# Designing a minibinder against a bacterial MmcQ-like protein

How can a small helical protein hold a surface where oily and charged groups lie side by side? This site on a bacterial MmcQ-like protein posed that problem: its exposed aromatic rings invited burial, while its acids and bases needed either partners or water.

Target sequence: MDFEKLKIYCLSKKGAYEDFPFDSSTLTFRVSGKMFALTDIDKMPMYVNLKCDPYLSIFLREEHEGVTPGYHMNKKHWNTVILDGGIPDEKICWMIDMSYELVLKGLSKKDREVLLKK

Starting minibinder, 89 residues: QELSLEEKMEKLMKQAKKIVKDYRKQRKKNKNGSSKVKKEIKKEYLQQKQKILAEYEKYLEENGYDGYYGELGYDDDEEFYKRKFGKKQ

Backbone model:
Amino acid sequence: MDFEKLKIYCLSKKGAYEDFPFDSSTLTFRVSGKMFALTDIDKMPMYVNLKCDPYLSIFLREEHEGVTPGYHMNKKHWNTVILDGGIPDEKICWMIDMSYELVLKGLSKKDREVLLKK
Amino acid sequence: QELSLEEKMEKLMKQAKKIVKDYRKQRKKNKNGSSKVKKEIKKEYLQQKQKILAEYEKYLEENGYDGYYGELGYDDDEEFYKRKFGKKQ
């Protein structure tokens, strides 16, 4: 997966938007103010940080060399996924979906209802 | 329920780590083994993984969670990331 595909797919999520909240190279994808994906546009190899159920992360990290504990993130709740690390695009998209859904479920009931009604 | 969500999660995490540890051990022991042997080792791993994931999902359903560990929504992930910018050891 390349950066353009990552960006298009993340922004395809309902209510998703992008932001550079920390510096000029750290790009985040957000829903209702919460990050569900984070990347650095200047880093090679390109990666994306994605939120994941800690239980599932144990297996993903074993099964994929390109999946590691989240770089500069809470390593219990986040993975770093190398975009050209041999992981199929569909699998990376599935991990993006999972991260988005986890963040969505962590929103307040009010924020989630506002989002889903639109 | 006899265990808290946190206690149940810790137990399941320990079991998951053991499954991974046993898989790594079998792969290392059989590094020079046939593809047939390697395939059987992976098959056993996947069977153990599926069993424990099913137990996890059943626990979440029976306790009213919607398929994810609820604590994941309480982190201030932005504040966590910011810590890397302002700190020297």

All structures and binding outcomes here are computational estimates, and none was measured.

Initially, binder helices 1 and 2 lay against the target helix bearing Y55, I58, F59, E62 and E63. Binder helix 4 covered a second patch around target F22, H72 and W78. Each design made several replacements in the running best, always on the binder, and was compared with it.

## The helical face and its flanks

V20H/L53R/Y68T/E71V was predicted to be severely harmful. No reliable bound arrangement emerged, leaving only the old contacts to reason from. Binder V20 and L53 had both rested on target F59, and binder Y68 on target L102. Putting polar groups beside F59 may have spoiled a hydrophobic contact.

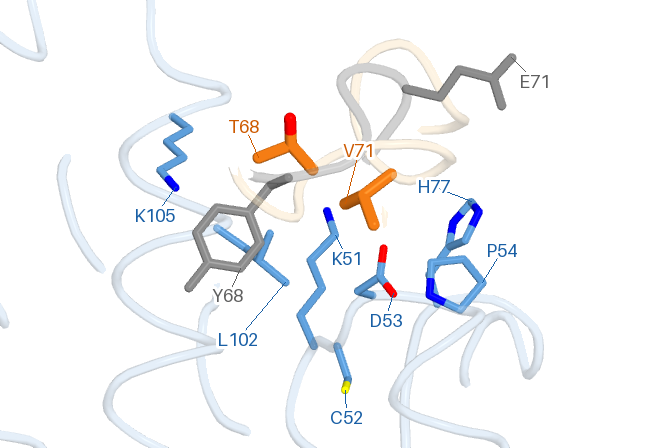
Y68T and E71V near target P54, H77 and L102, with old side chains gray, new ones orange and target residues blue. Here and below, any dashes link polar atoms that lie close in one sampled model; a bond that most other predictions lack is treated as absent in the text.

For A16L/I19Y/Y45L/K49Y, the predicted effect was strongly negative, again without a dependable model of the complex. All four binder positions had touched target F59, so the larger newcomers may have crowded it. The replacements also removed the groups that bonded to target E63: the hydroxyl of binder Y45 and the charge of binder K49.

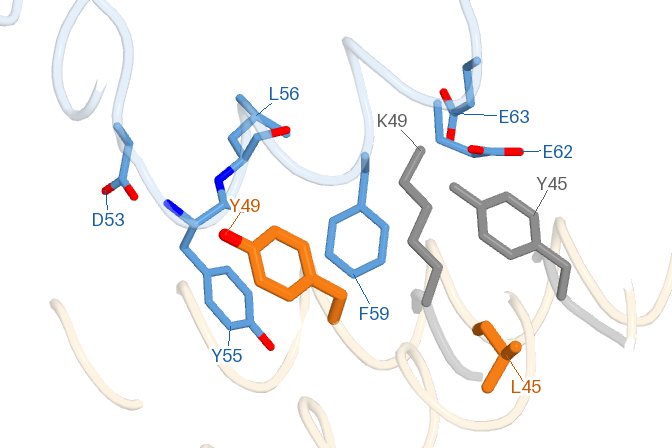
K49Y and Y45L, laid onto the earlier pose, with target F59, E62 and E63.

K49M/D66E/F80E/K84N was predicted to diminish binding sharply, and its placement was uncertain. Methionine could not reproduce the salt bridge from binder K49 to target E63. Binder F80 and K84 had lain against the target's H72–N74 loop, so either patch could have suffered.

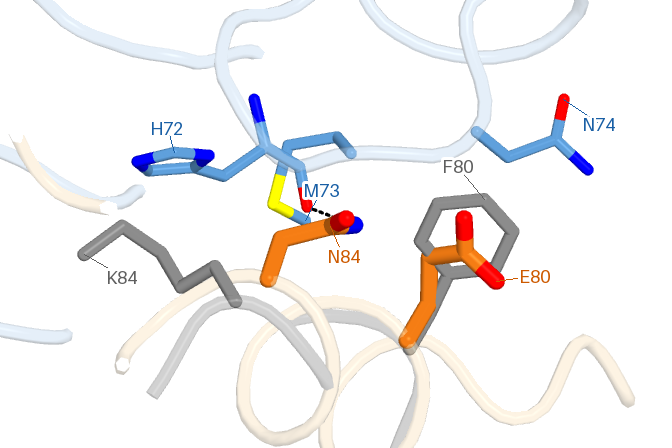
F80E and K84N beside target H72, M73 and N74.

M13F/V20S/Y23D/Y68I was predicted to be very damaging. Binder F13 kept methionine's partners, target P54, Y55 and I58. However, binder S20 no longer reached target F59, while binder D23 and I68 lost touch with target E62 and L102, respectively. Reduced hydrophobic cover and a new acid near E62 were plausible causes.

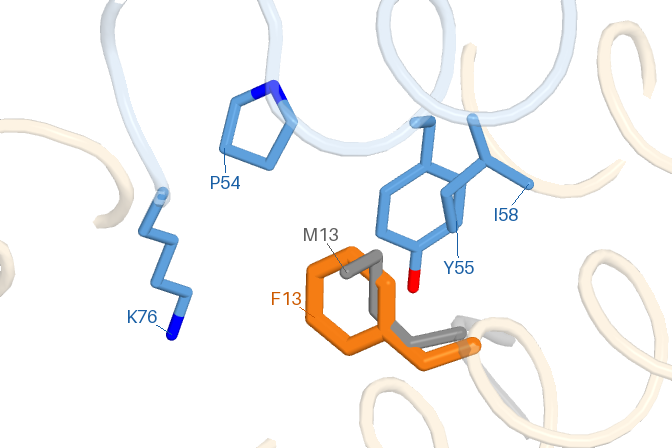
M13F with target P54, Y55 and I58.

## Polar contacts and the loop patch

Y45H/E78W was predicted to weaken binding greatly, and the binder shifted. Binder H45 hydrogen-bonded to target E62, giving up tyrosine's contacts with F59 and E63. Binder W78 found no stable partner, whereas glutamate had paired with target R30 and touched F22 and M35. New salt bridges elsewhere apparently did not compensate.

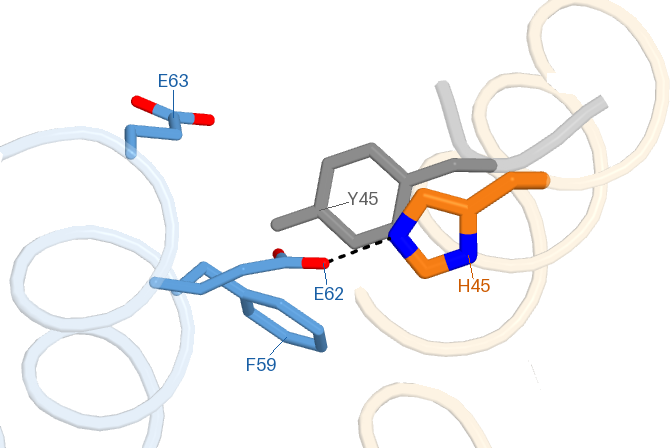
Y45H with target F59, E62 and E63.

E71Q/L72E/D75L/F80Y was predicted to be harmless but brought no gain, so the starting design stayed. Binder position 72 lost its contact with target H77, while binder Y80 kept target M73 and N74 and added H72. Binder positions 71 and 75 had no lasting contacts before or after.

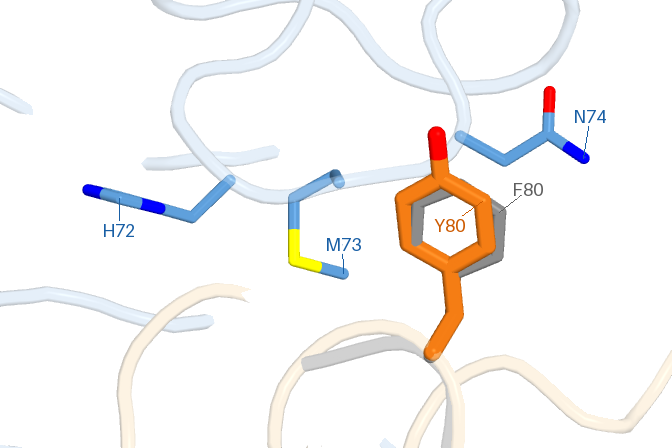
F80Y beside target H72, M73 and N74.

L12M/D75L was predicted to boost binding and became the running best. Binder M12 lay on target Y55, as leucine had. Binder D75 had only grazed target K34 and K51, and L75 made no consistent contact. Elsewhere, binder Y68 gained a hydrogen bond to target K76 and binder I19 left F59. These contacts did not clearly explain the gain.

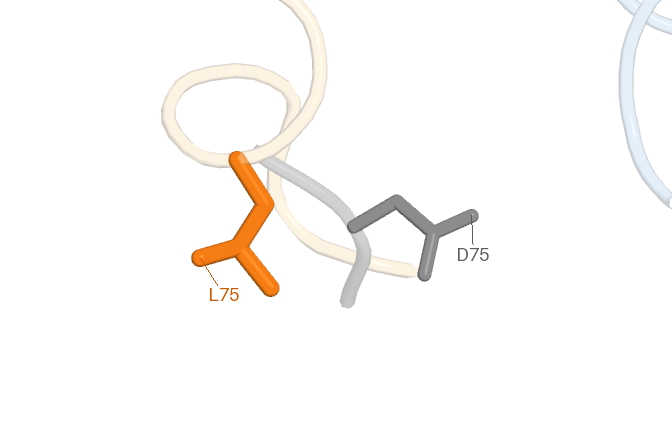
D75L, with the old binder laid onto the new pose and no target residue close enough to draw.

## Around target Y55 and F59

With A16S/K17A/R27A/R83E, the predicted effect was heavily negative, and no trustworthy pose was found. Binder A16 had nestled among target Y55, I58 and F59, a poor setting for a hydroxyl. Binder K17 had touched target I58, and binder R27 had formed a salt bridge with target E62. Alanine probably could do neither job.

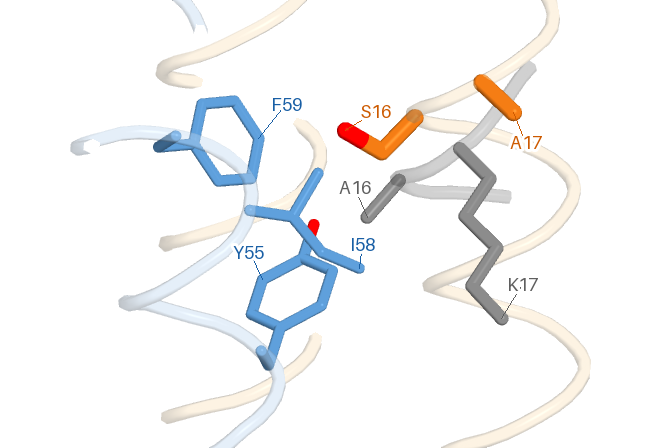
A16S and K17A with target Y55, I58 and F59.

Y45R/Y56Q was predicted to be highly damaging, and the complex could not be modelled with confidence. Both binder tyrosines had combined packing with hydrogen bonding: Y45 with target F59 and E63, and Y56 with target Y55 and D53. Arginine and glutamine can donate hydrogen bonds too, which suggested that ring shape mattered at one or both positions.

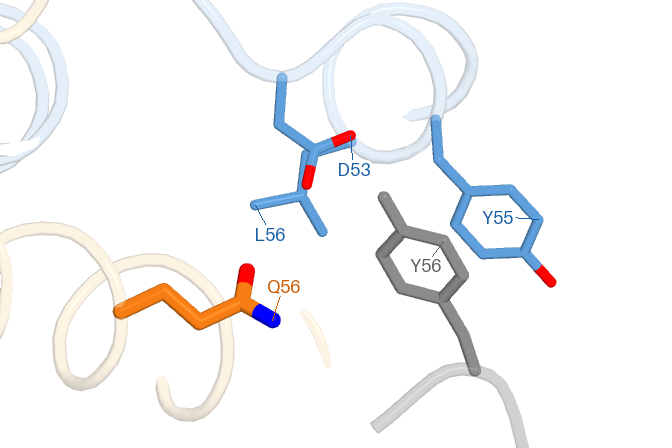
Y56Q, laid onto the earlier pose, with target D53, Y55 and L56.

K17E/I52A/F80Y/K87G was predicted to be advantageous, and all four replacements were carried forward. Binder E17 still touched target I58 despite the reversed charge. Binder A52 gave up packing on target Y55 and F59 but preserved a backbone hydrogen bond to Y55. Binder Y80 lay on target M73 and N74, where phenylalanine had met H72 and M73, and binder position 87 remained unengaged. No single replacement could be credited.

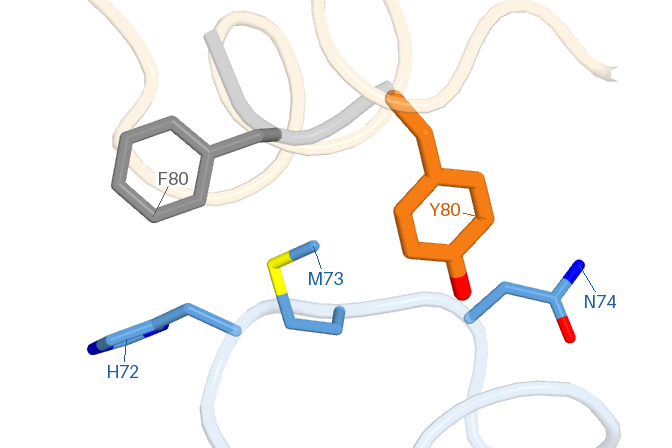
F80Y with target H72, M73 and N74, the old binder laid onto the new pose.

A16Q/G70V was predicted to reduce binding substantially. Binder Q16 kept alanine's neighbors and added a hydrogen bond to the backbone of target Y55, but binder M13 and E17 both lost target I58. The longer side chain may have wedged the helices apart. Binder V70 merely brushed target K105 and G106, although losing glycine's flexibility could also have mattered.

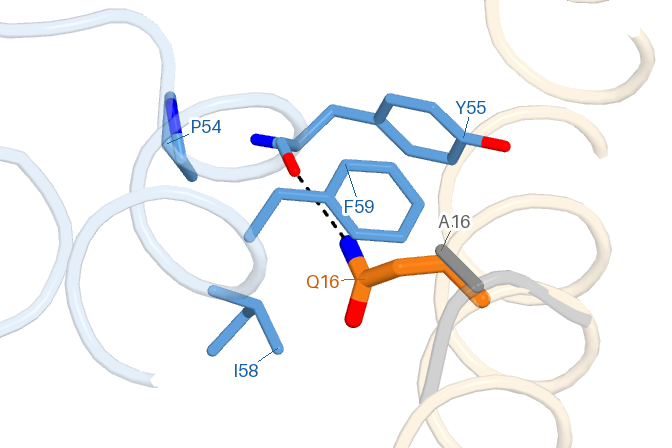
A16Q among target P54, Y55, I58 and F59.

A52V/Y65F/L75F/Y80S was predicted to be tolerated, without displacing the running best. Binder V52 restored contact with target F59, and binder position 75 traded target H77 for N74. Binder F65 let go of target K105, and binder S80 of target M73 and N74. A ring at position 80 thus seemed dispensable in this combination.

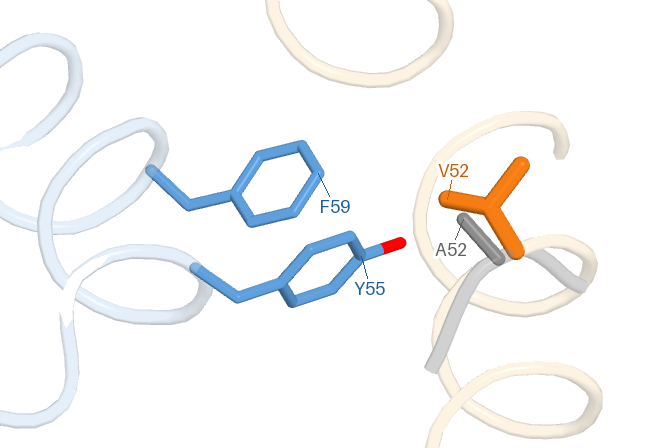
A52V with target Y55 and F59.

## Across both patches

Y56H/D77R was predicted to be strongly harmful, with the binder changing position. Binder H56 still touched target Y55 but lost D53. Binder D77 had formed a salt bridge with target K51 and a hydrogen bond with target W78, and arginine kept neither. A positive charge facing lysine was a likely liability.

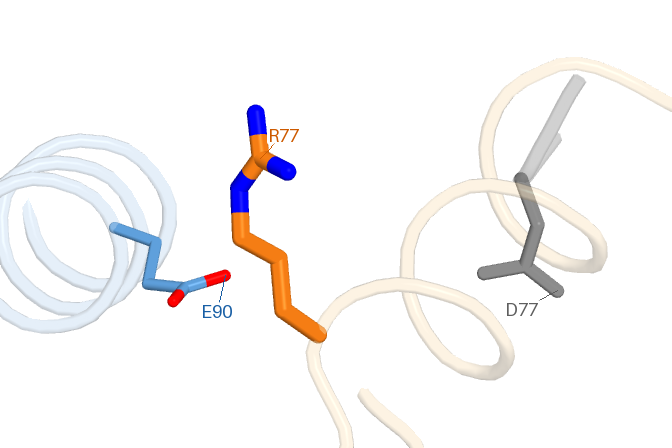
D77R with target E90, the old binder laid onto the new pose.

For M9L/R83N, the predicted effect was neutral, and the running best stood. Binder L9 lost methionine's contact with target Y55, and binder position 83 stayed unengaged. The hydrogen bond from binder Y68 to target K76 also vanished, suggesting that it was not essential.

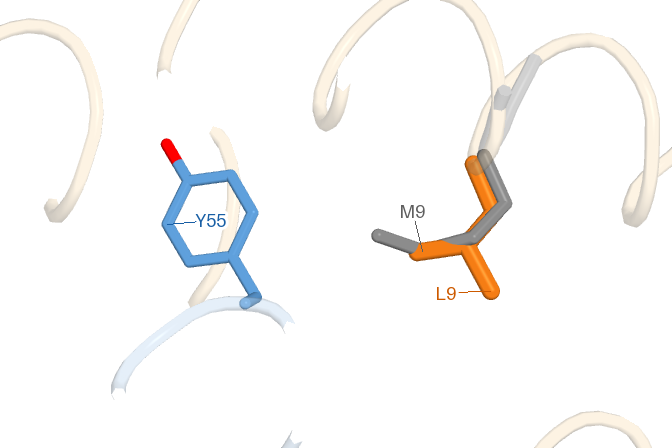
M9L near target Y55.

E17R/Y69E/L72Y/Y80W was predicted to leave binding about the same and was not kept. Binder R17 touched target I58 as glutamate had, so charge seemed unimportant there. Binder position 69 lost target P54, but binder Y72 reached P54 and L102 in place of K51 and H77, perhaps compensating. Binder W80 retained only target N74.

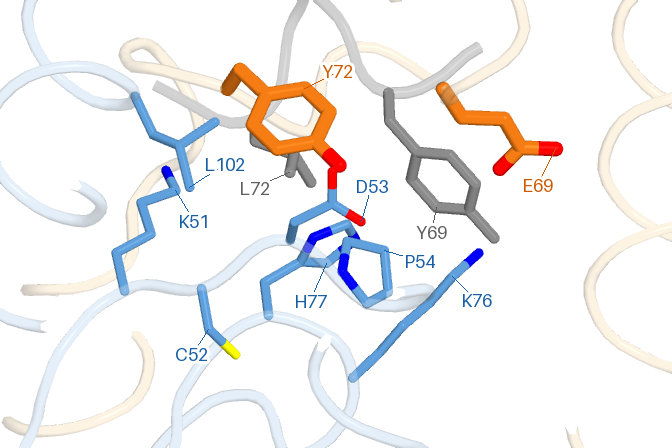
L72Y and Y69E near target K51, P54, H77 and L102.

A16V/Y56S/Y69L/D77P was predicted to diminish binding markedly, and the pose moved. Binder V16 kept alanine's partners, but binder S56 lost target D53 and binder L69 left target P54. Binder P77 met target K91 instead of K51 and W78. Removing the polar contacts at positions 56 and 77 plausibly contributed.

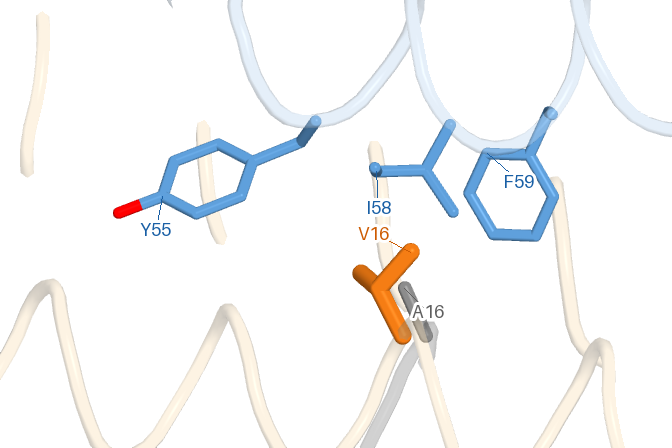
A16V with target Y55, I58 and F59.

## What this target wants

The best design overall carried L12M/K17E/I52A/D75L/F80Y/K87G. It was predicted to bind better than the start, with a confidently modelled interface.

Final sequence: QELSLEEKMEKMMKQAEKIVKDYRKQRKKNKNGSSKVKKEIKKEYLQQKQKALAEYEKYLEENGYDGYYGELGYLDDEEYYKRKFGGKQ

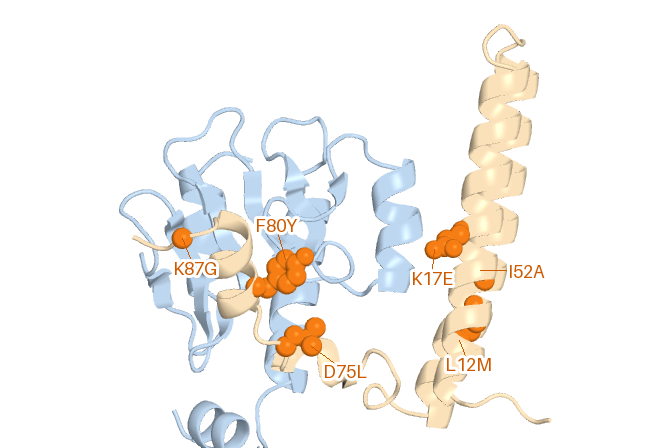
The final complex, with the target pale blue, the binder pale orange and side chains that differ from the start as orange spheres.

Because replacements always came in groups, these preferences are inferences. Against target Y55, I58 and F59, the predictions favored close hydrophobic packing: a small alanine at binder position 16, supported by M13, V20 and L53. At the edges, they favored binder tyrosines 45 and 56, whose rings packed while their hydroxyls could reach target E63 and D53.

They also favored complementary charges, with binder R24 and R27 facing target E62, binder K49 facing target E63, and binder D77 and E78 facing target K51 and R30. Binder Y81 spanned target F22, T26, L38, H72 and M73, but was never varied.

Binder positions 9, 17, 52, 72, 75 and 80 accepted some variety. The predictions argued against bulk or polarity at binder position 16, polar residues at 20, removing the tyrosines at 45, 56 or 68, and giving up the charge pairs at 49, 77 or 78.